An exposed β-strand poses a double chemical problem: its backbone needs hydrogen-bond partners, and its hydrophobic side chains need cover. This site on TATA-box binding protein from lamiids was built largely of such strands, and a 69-residue minibinder had to meet both needs at once. The structures and binding outcomes described here were all predicted by a computer model, and none was measured.

The target sequence, possibly a single domain of the protein: MWMYQWIASCFWNIVSTVNLDCNLDLKAIALQARNAEYNPKRFAAVIMRIREPKTTALIFASGKMVCTRAKSEEQSRLAARKYARIIQKLGFPAKFKDFKIQNIVGSCDVKFPIKLNLRVWLILMVHFQVMNQNSFLD

The starting binder: QFIFLINDPNSVKEARGPNGTRVVVEARDNRLRVVFSFRPESGQRYRVRLSIFDLDGRLLFEREREIRA

Modelled complex:
């Protein structure tokens, strides 16, 4: 079996939400922030981006925010806190309530030996296992 | 648990499950692209495992990741 020639590239996209718990003036945010886009005719949210973690935030007038494109749950939380701090620096009393991971997307691109491609039927299994927490550790 | 039989080197297969779980498998020549998504419950930990077997049941490839929501 030529398992050493298998190559995999995996990618993750974590979507989270948080409540900044204040009303936001999106027009003011778009005027003051360099990394923000706002086209209310096309979309009712400010689109903001940071480089580290490289993510995109959708910021709504209600103070709800969606953070997308994070590679892990920890990066998603860190990015969301950075966006909240940006909003705070613009003069809004932003909080950080009810942070939640809403959706996890995983992608794996697997290359296998060319011999297998022509002659092998494959069985692919994806198994999702819920891991219960031990109450002694809580 | 999702099981796919890949018997065509150029094919796309999809399956859905609970909690918004969706798996798409695209086969193209000597490549498999597996895309999955699901809605985790807060405070839960998950282990997601991708395994590929031949028709004799021999494990050819495996990757797994733990996810904390």
């Amino acid at each position: 079996m030529w398992m050493y020639q298998w190559i995999a590239s995996c990618f993750w996209n974590i979507v989270s939400t948080v409540n900044l718990d204040c009303n936001l003036d999106l027009k003011a945010i778009a005027l003051q922030a360099r990394n923000a886009e706002y086209n209310p005719k096309r979309f009712a949210a400010v689109i903001m981006r940071i480089r580290e973690p490289k993510t995109t935030a959708l910021i709504f007038a209600s103070g709800k925010m969606v953070c997308t494109r994070a590679k892990s749950e920890e990066q998603s939380r860190l990015a969301a806190r950075k966006y909240a701090r940006i909003i705070q620096k613009l003069g809004f009393p932003a909080k950080f309530k009810d942070f939640k991971i809403q959706n996890i997307v995983g992608s794996c691109d697997v290359k296998f030996p060319i011999k297998l491609n022509l002659r092998v039927w494959l069985i692919l299994m994806v198994h999702f296992q819920v891991m219960n927490q031990n109450s002694f550790l809580d | 648990q999702f099981i796919f039989l890949i018997n065509d080197p150029n094919s796309v297969k999809e399956a859905r499950g609970p909690n918004g779980t969706r798996v798409v498998v695209e086969a193209r020549d000597n490549r498999l692209r597996v895309v999955f998504s699901f809605r985790p419950e807060s405070g839960q930990r998950y282990r997601v495992r991708l395994s590929i077997f031949d028709l004799d049941g021999r494990l050819l490839f495996e990757r797994e990741r733990e996810i904390r929501a």

The binder's fourth strand paired with the target from Ile104 to Val110, while its first and fifth strands flanked the target segment running from Leu122 to Met131. Each design altered the baseline, meaning the best sequence up to that point, and was judged against it.

The first design combined Leu55→Phe, in a binder loop, with Ala69→Trp at the C-terminus, and was less likely to bind, by the model. Leucine had rested on target Trp121 and Ile123, whereas phenylalanine kept only Trp121. The new tryptophan spread over target Glu73, Ile101 and Ile104, but that added coverage did not rescue the pair, and neither change could be blamed alone.

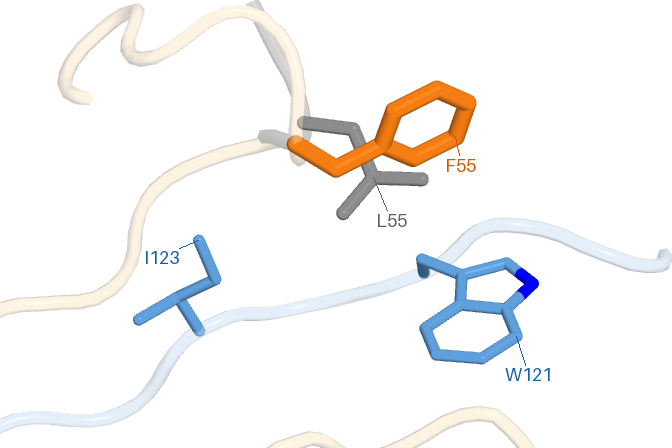
Leu55→Phe beside target Trp121 and Ile123, with the old side chain in gray, the new one in orange and target residues in blue. The close-ups each come from a single predicted structure, whose polar contacts are dashed; the discussion ignores those that don't recur across predictions.

Thr21→Glu, in the binder's third strand, was predicted to be helpful. Both side chains lay against target Phe128. Glutamate may have offered its methylenes to the ring while holding its charge in water, although contacts also shifted elsewhere, including a new backbone hydrogen bond from binder Asn7 to target Asn117. This design became the baseline.

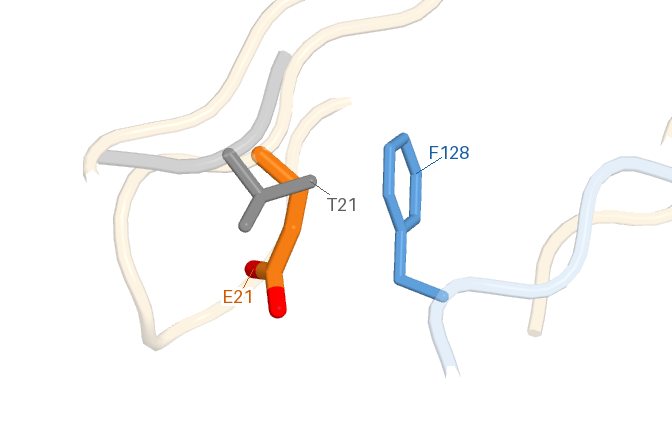
Thr21→Glu next to target Phe128.

Tyr46→Leu and Leu50→Ile, both in the fifth strand, were together predicted to be harmful. Position 46 still met target Val130, but position 50 kept target Cys108 and let go of Leu124. Isoleucine branches closer to the backbone, which may have cost it reach, though the missing aromatic ring at 46 could have mattered as much.

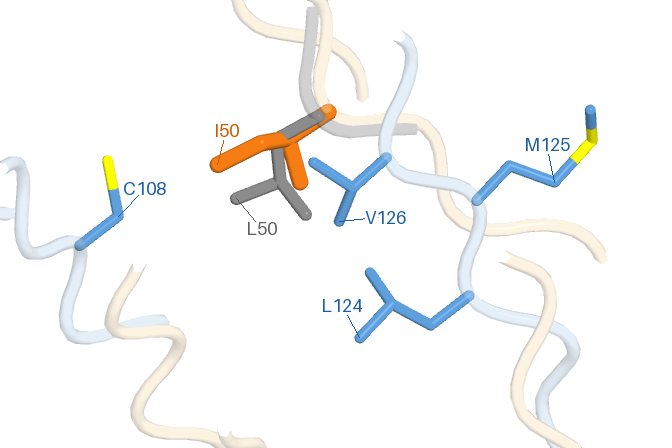
Leu50→Ile among target Cys108, Leu124, Met125 and Val126.

Asn30→Ser, in the loop before the fourth strand, left the design about as likely to bind, by the model. Serine preserved the main-chain pairing with target Phe112 but gave up asparagine's side-chain hydrogen bond to that backbone, along with its packing against target Lys111 and Phe112. Those extras seemed dispensable, but with nothing gained, the baseline stood.

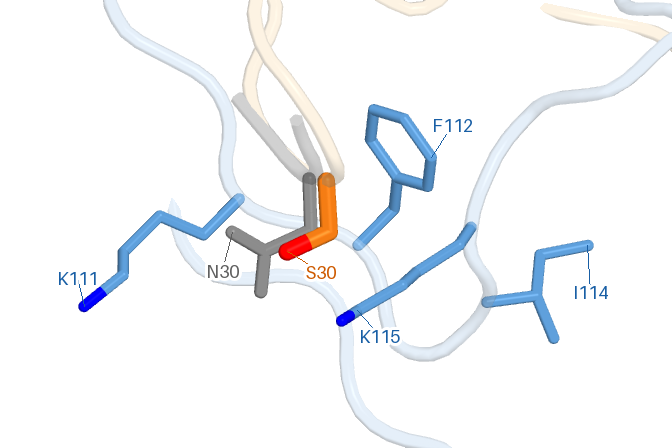
Asn30→Ser near target Lys111, Phe112, Ile114 and Lys115.

With Asp54→Ser, at the end of the fifth strand, the model made binding more likely. Either residue only grazed target Trp121 and Ile123, so the contacts did not explain the gain. One possibility was that a small neutral side chain cost less than a carboxylate to place near these hydrophobic groups. Ser54 joined Glu21 in the baseline.

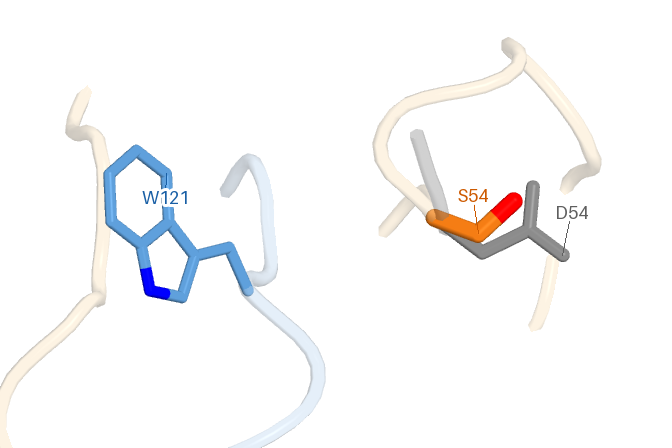
Asp54→Ser with target Trp121.

Val34→Met, in the fourth strand, was predicted to be harmful. The backbone hydrogen bond to target Cys108 survived, and the longer side chain now pressed against target Cys108, Val110 and Leu124. More contact was not a better fit here. Methionine may have crowded the space, and it also lacks the strong preference for strands that valine owes to its β-branch.

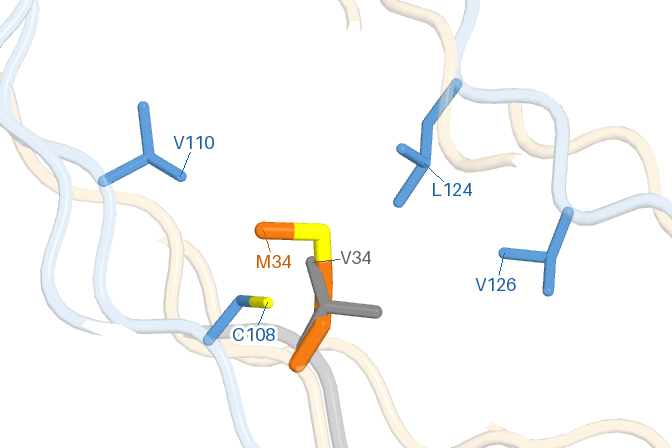
Val34→Met amid target Cys108, Val110, Leu124 and Val126.

Val48→Phe, in the fifth strand, was predicted to be harmless and was not kept. The side chain exchanged target Phe128 for Val126, while binder Val23 lost its own contact with target Phe128 and binder Val34 reached target Leu124. The ring appeared to redistribute the hydrophobic packing without improving it.

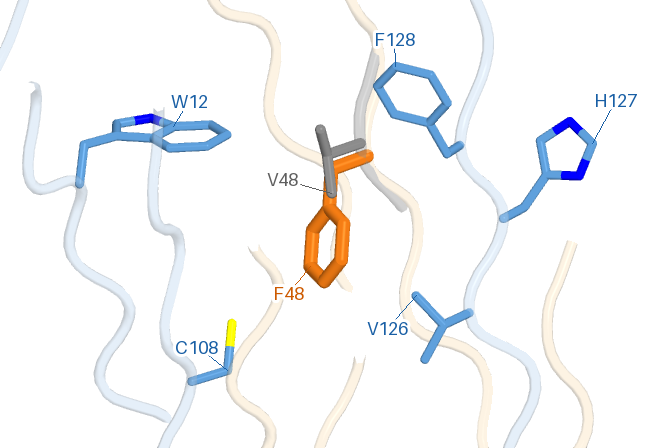
Val48→Phe with target Trp12, Cys108, Val126, His127 and Phe128.

Pairing Asn7→Ile, in the loop after the first strand, with Leu50→Tyr made binding less likely, by the model. Residue 7 left target Trp121 for Leu122 and Leu124, and the binder's first strand shifted its pairing along the target. Tyrosine at 50 touched target Cys108 but lost Leu124, as isoleucine had. A rigid, polar-tipped ring may have suited that spot poorly, but its effect was not isolated.

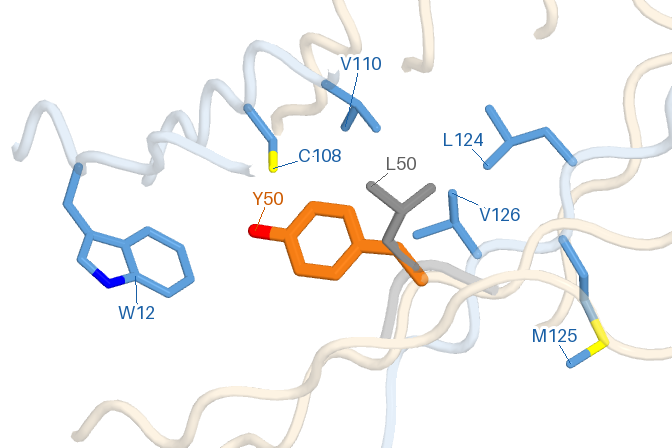
Leu50→Tyr among target Trp12, Cys108, Val110, Leu124 and Val126.

Asp29→Ala, in the loop before the fourth strand, came with Tyr46→Lys, and the combination was predicted to be harmful. Residue 29 remained at the fringe near target Phe112, and lysine still lay on target Val130. A flexible, charged chain may have covered that valine less well than a ring, although the loop change could also have contributed. Elsewhere, binder Leu50 lost touch with target Cys108.

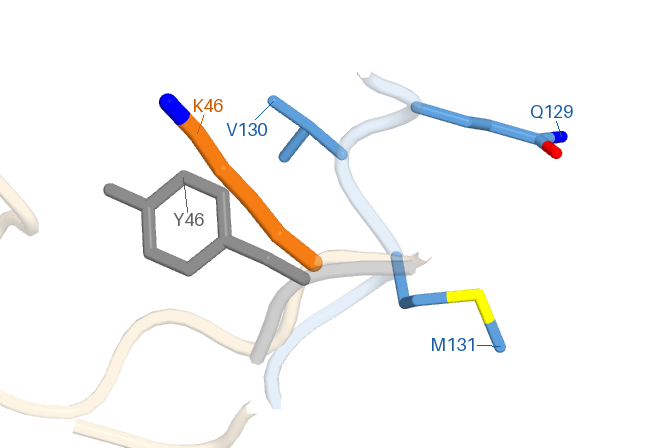
Tyr46→Lys alongside target Gln129, Val130 and Met131.

Arg65→Gln, in the sixth strand, made little difference to predicted binding. Arginine had leaned on target Trp12 and hydrogen-bonded to the backbone of target Lys71. Glutamine lost that bond, stayed on the tryptophan and added target Cys10, suggesting that the positive charge was not essential. The baseline kept its arginine.

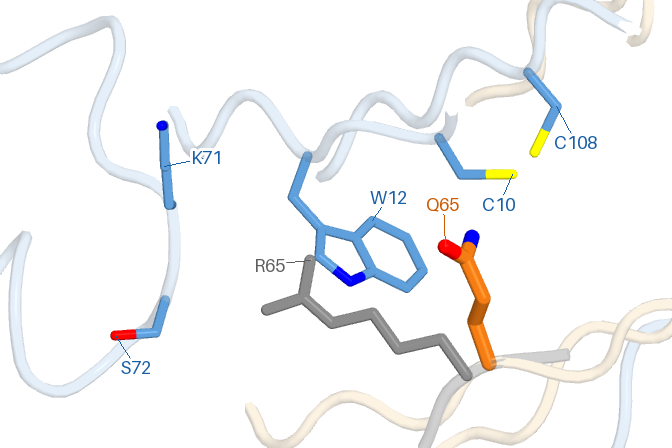
Arg65→Gln near target Cys10, Trp12 and Lys71.

A design carrying Tyr46→Arg and the sixth-strand change Phe61→Trp was less likely to bind, by the model. Both positions kept their target partners, Val130 for the first and Trp6, Ala8 and Val110 for the second. However, binder Leu50 and Ile52 both came away from target Leu124. The larger indole may have disturbed nearby packing, or the loss of Tyr46 may have been the cost.

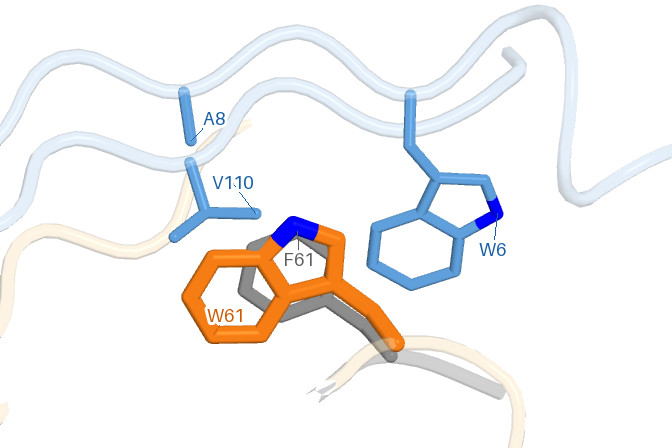
Phe61→Trp against target Trp6, Ala8 and Val110.

Ile52→Ala, in the fifth strand, together with Arg65→Lys was predicted to be harmless. Alanine retained target Trp6 but could not reach Leu122 or Leu124, and lysine stayed on target Trp12 without the hydrogen bond to target Lys71. The contacts did not explain why so much lost packing was tolerated, though the surrounding strand pairing may have sufficed. Neither change was carried forward.

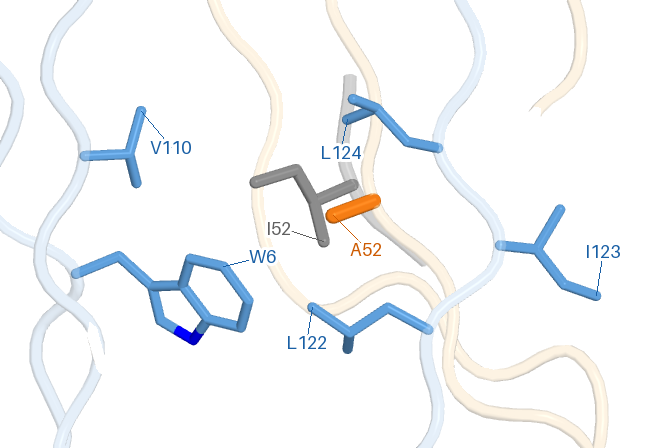
Ile52→Ala with target Trp6, Val110, Leu122, Ile123 and Leu124.

Ser37→Phe, in the fourth strand, lowered the modelled likelihood of binding. Serine had touched target Val105, and the ring extended that contact to target Asn103. Laying a bulky hydrophobe over a polar amide may have hindered its hydration while offering no conventional hydrogen bond in return.

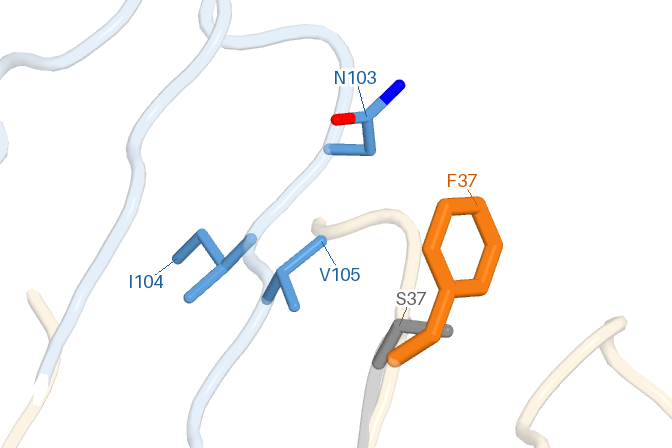
Ser37→Phe beside target Asn103, Ile104 and Val105.

The loop change Leu55→Met was predicted to be harmless, and the baseline stayed as it was. Methionine held on to target Trp121 and traded Ile123 for Val120. Swapping one aliphatic neighbour for another was plausibly an even exchange.

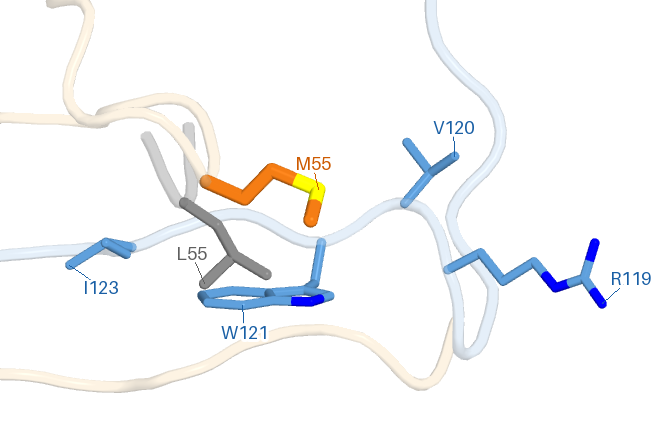
Leu55→Met near target Arg119, Val120, Trp121 and Ile123.

Asn7→Leu gave a design neither more nor less likely to bind, by the model, and was set aside. Like isoleucine before it, leucine moved from target Trp121 to Leu122 and Leu124, with the same shift of the binder's first strand. Since that rearrangement was tolerated here, Leu50→Tyr became the likelier culprit in the earlier pair, although leucine is an imperfect stand-in for isoleucine.

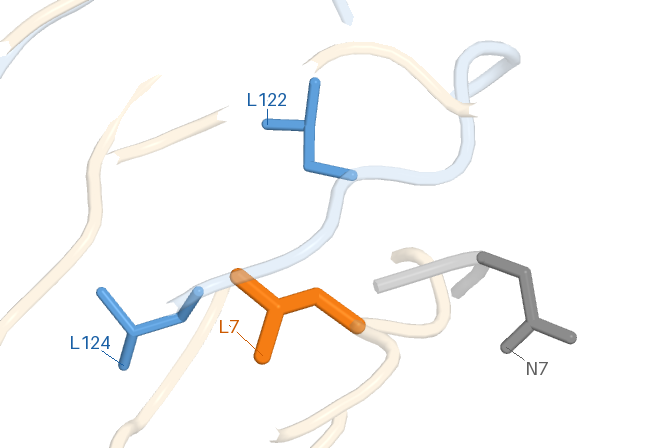
Asn7→Leu with target Leu122 and Leu124, the old binder superimposed on the new pose.

Leu50→Met was predicted to be harmless, though it was not adopted. Methionine reached both target Cys108 and Leu124, as leucine did and as isoleucine and tyrosine had not. This fitted the idea that the position needed a hydrophobic chain shaped to bridge those two target strands.

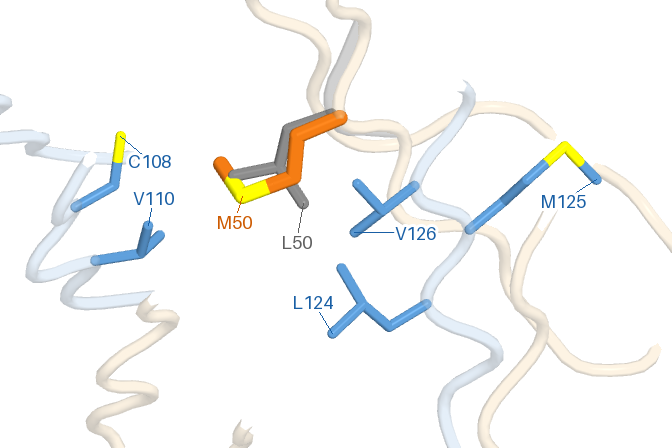
Leu50→Met among target Cys108, Val110, Leu124 and Val126.

Glu21→Ile made the binder less likely to bind, by the model. Isoleucine sat against target Phe128 just as glutamate had, so the contacts offered no clear cause. With threonine and isoleucine both trailing glutamate, the position seemed to prefer either a negative charge or a longer chain without a β-branch, despite its aromatic neighbour.

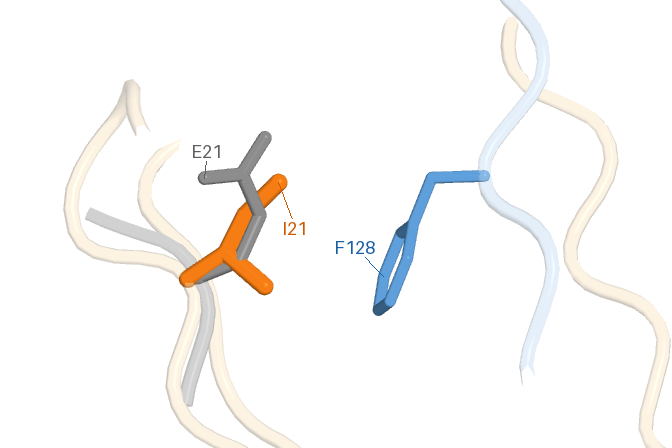
Glu21→Ile next to target Phe128.

Leu5→Pro in the first strand and Glu66→Val in the sixth were jointly predicted to be helpful. Leucine had covered target Trp121 and Ile123, whereas proline only brushed Leu122. Valine, meanwhile, settled against target Met131, which glutamate had scarcely reached. Valine may have supplied a strand-friendly hydrophobic contact, and proline may have restrained the local backbone, but the credit could not be divided. Both entered the baseline.

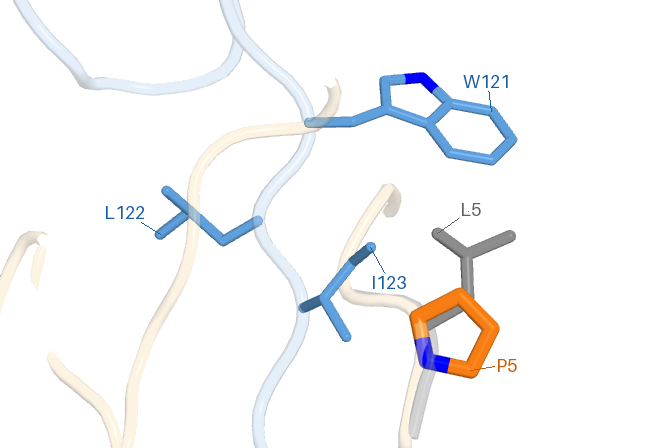
Leu5→Pro beside target Trp121, Leu122 and Ile123.

Asp8→Ser, in the loop after the first strand, was predicted to be harmless and was not retained. Neither residue made lasting contact with the target. The contrast with the same substitution at binder position 54 suggested that the value of removing a carboxylate depended on its surroundings.

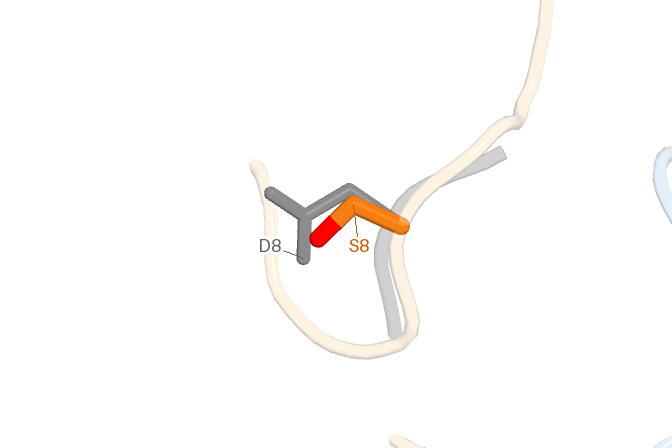
Asp8→Ser, with no target residue near enough to be drawn.

The best design overall carried Leu5→Pro, Thr21→Glu, Asp54→Ser and Glu66→Val. By the model, it was far more likely to bind than the starting binder, and its interface was predicted with confidence.

Its sequence: QFIFPINDPNSVKEARGPNGERVVVEARDNRLRVVFSFRPESGQRYRVRLSIFSLDGRLLFERERVIRA

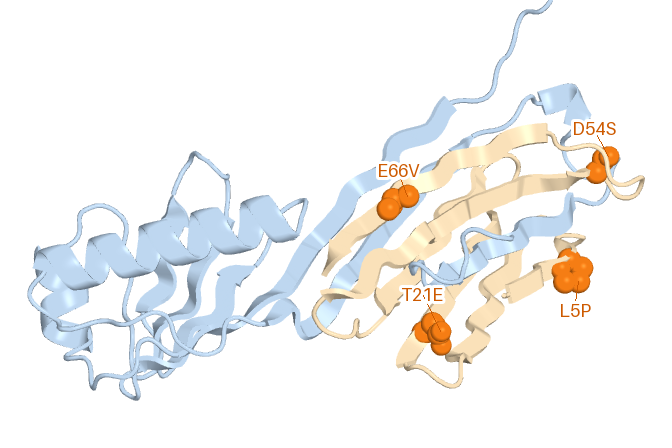
The whole final complex, with the target in pale blue, the binder in pale orange and side chains that differ from the start as orange spheres.

The predictions favored a binder that kept its strand pairing and was refined at the margins. Backbone hydrogen bonds carried the interface through binder positions 2, 4 and 6, the even positions from 30 to 38, and the odd positions from 45 to 53. Hydrophobic side chains completed it, with binder Phe2, Val23, Phe36, Phe38 and Val48 around target Phe128, and binder Phe4, Val25, Val34, Leu50 and Ile52 around target Leu124.

Within that framework, the model preferred a compact valine at binder position 34, a small serine at 37, and leucine or methionine at 50. At the margins it favored glutamate at 21, neutral serine at 54, and Pro5 with Val66 as a pair. Tyr46 looked worth keeping, although its replacements were only ever tested alongside other changes, while positions 8, 30, 48 and 65 tolerated the substitutions tried. The main thing to avoid was hydrophobic bulk added for its own sake: methionine at 34 and phenylalanine at 37 each touched more of the target, and each lowered the predicted likelihood of binding.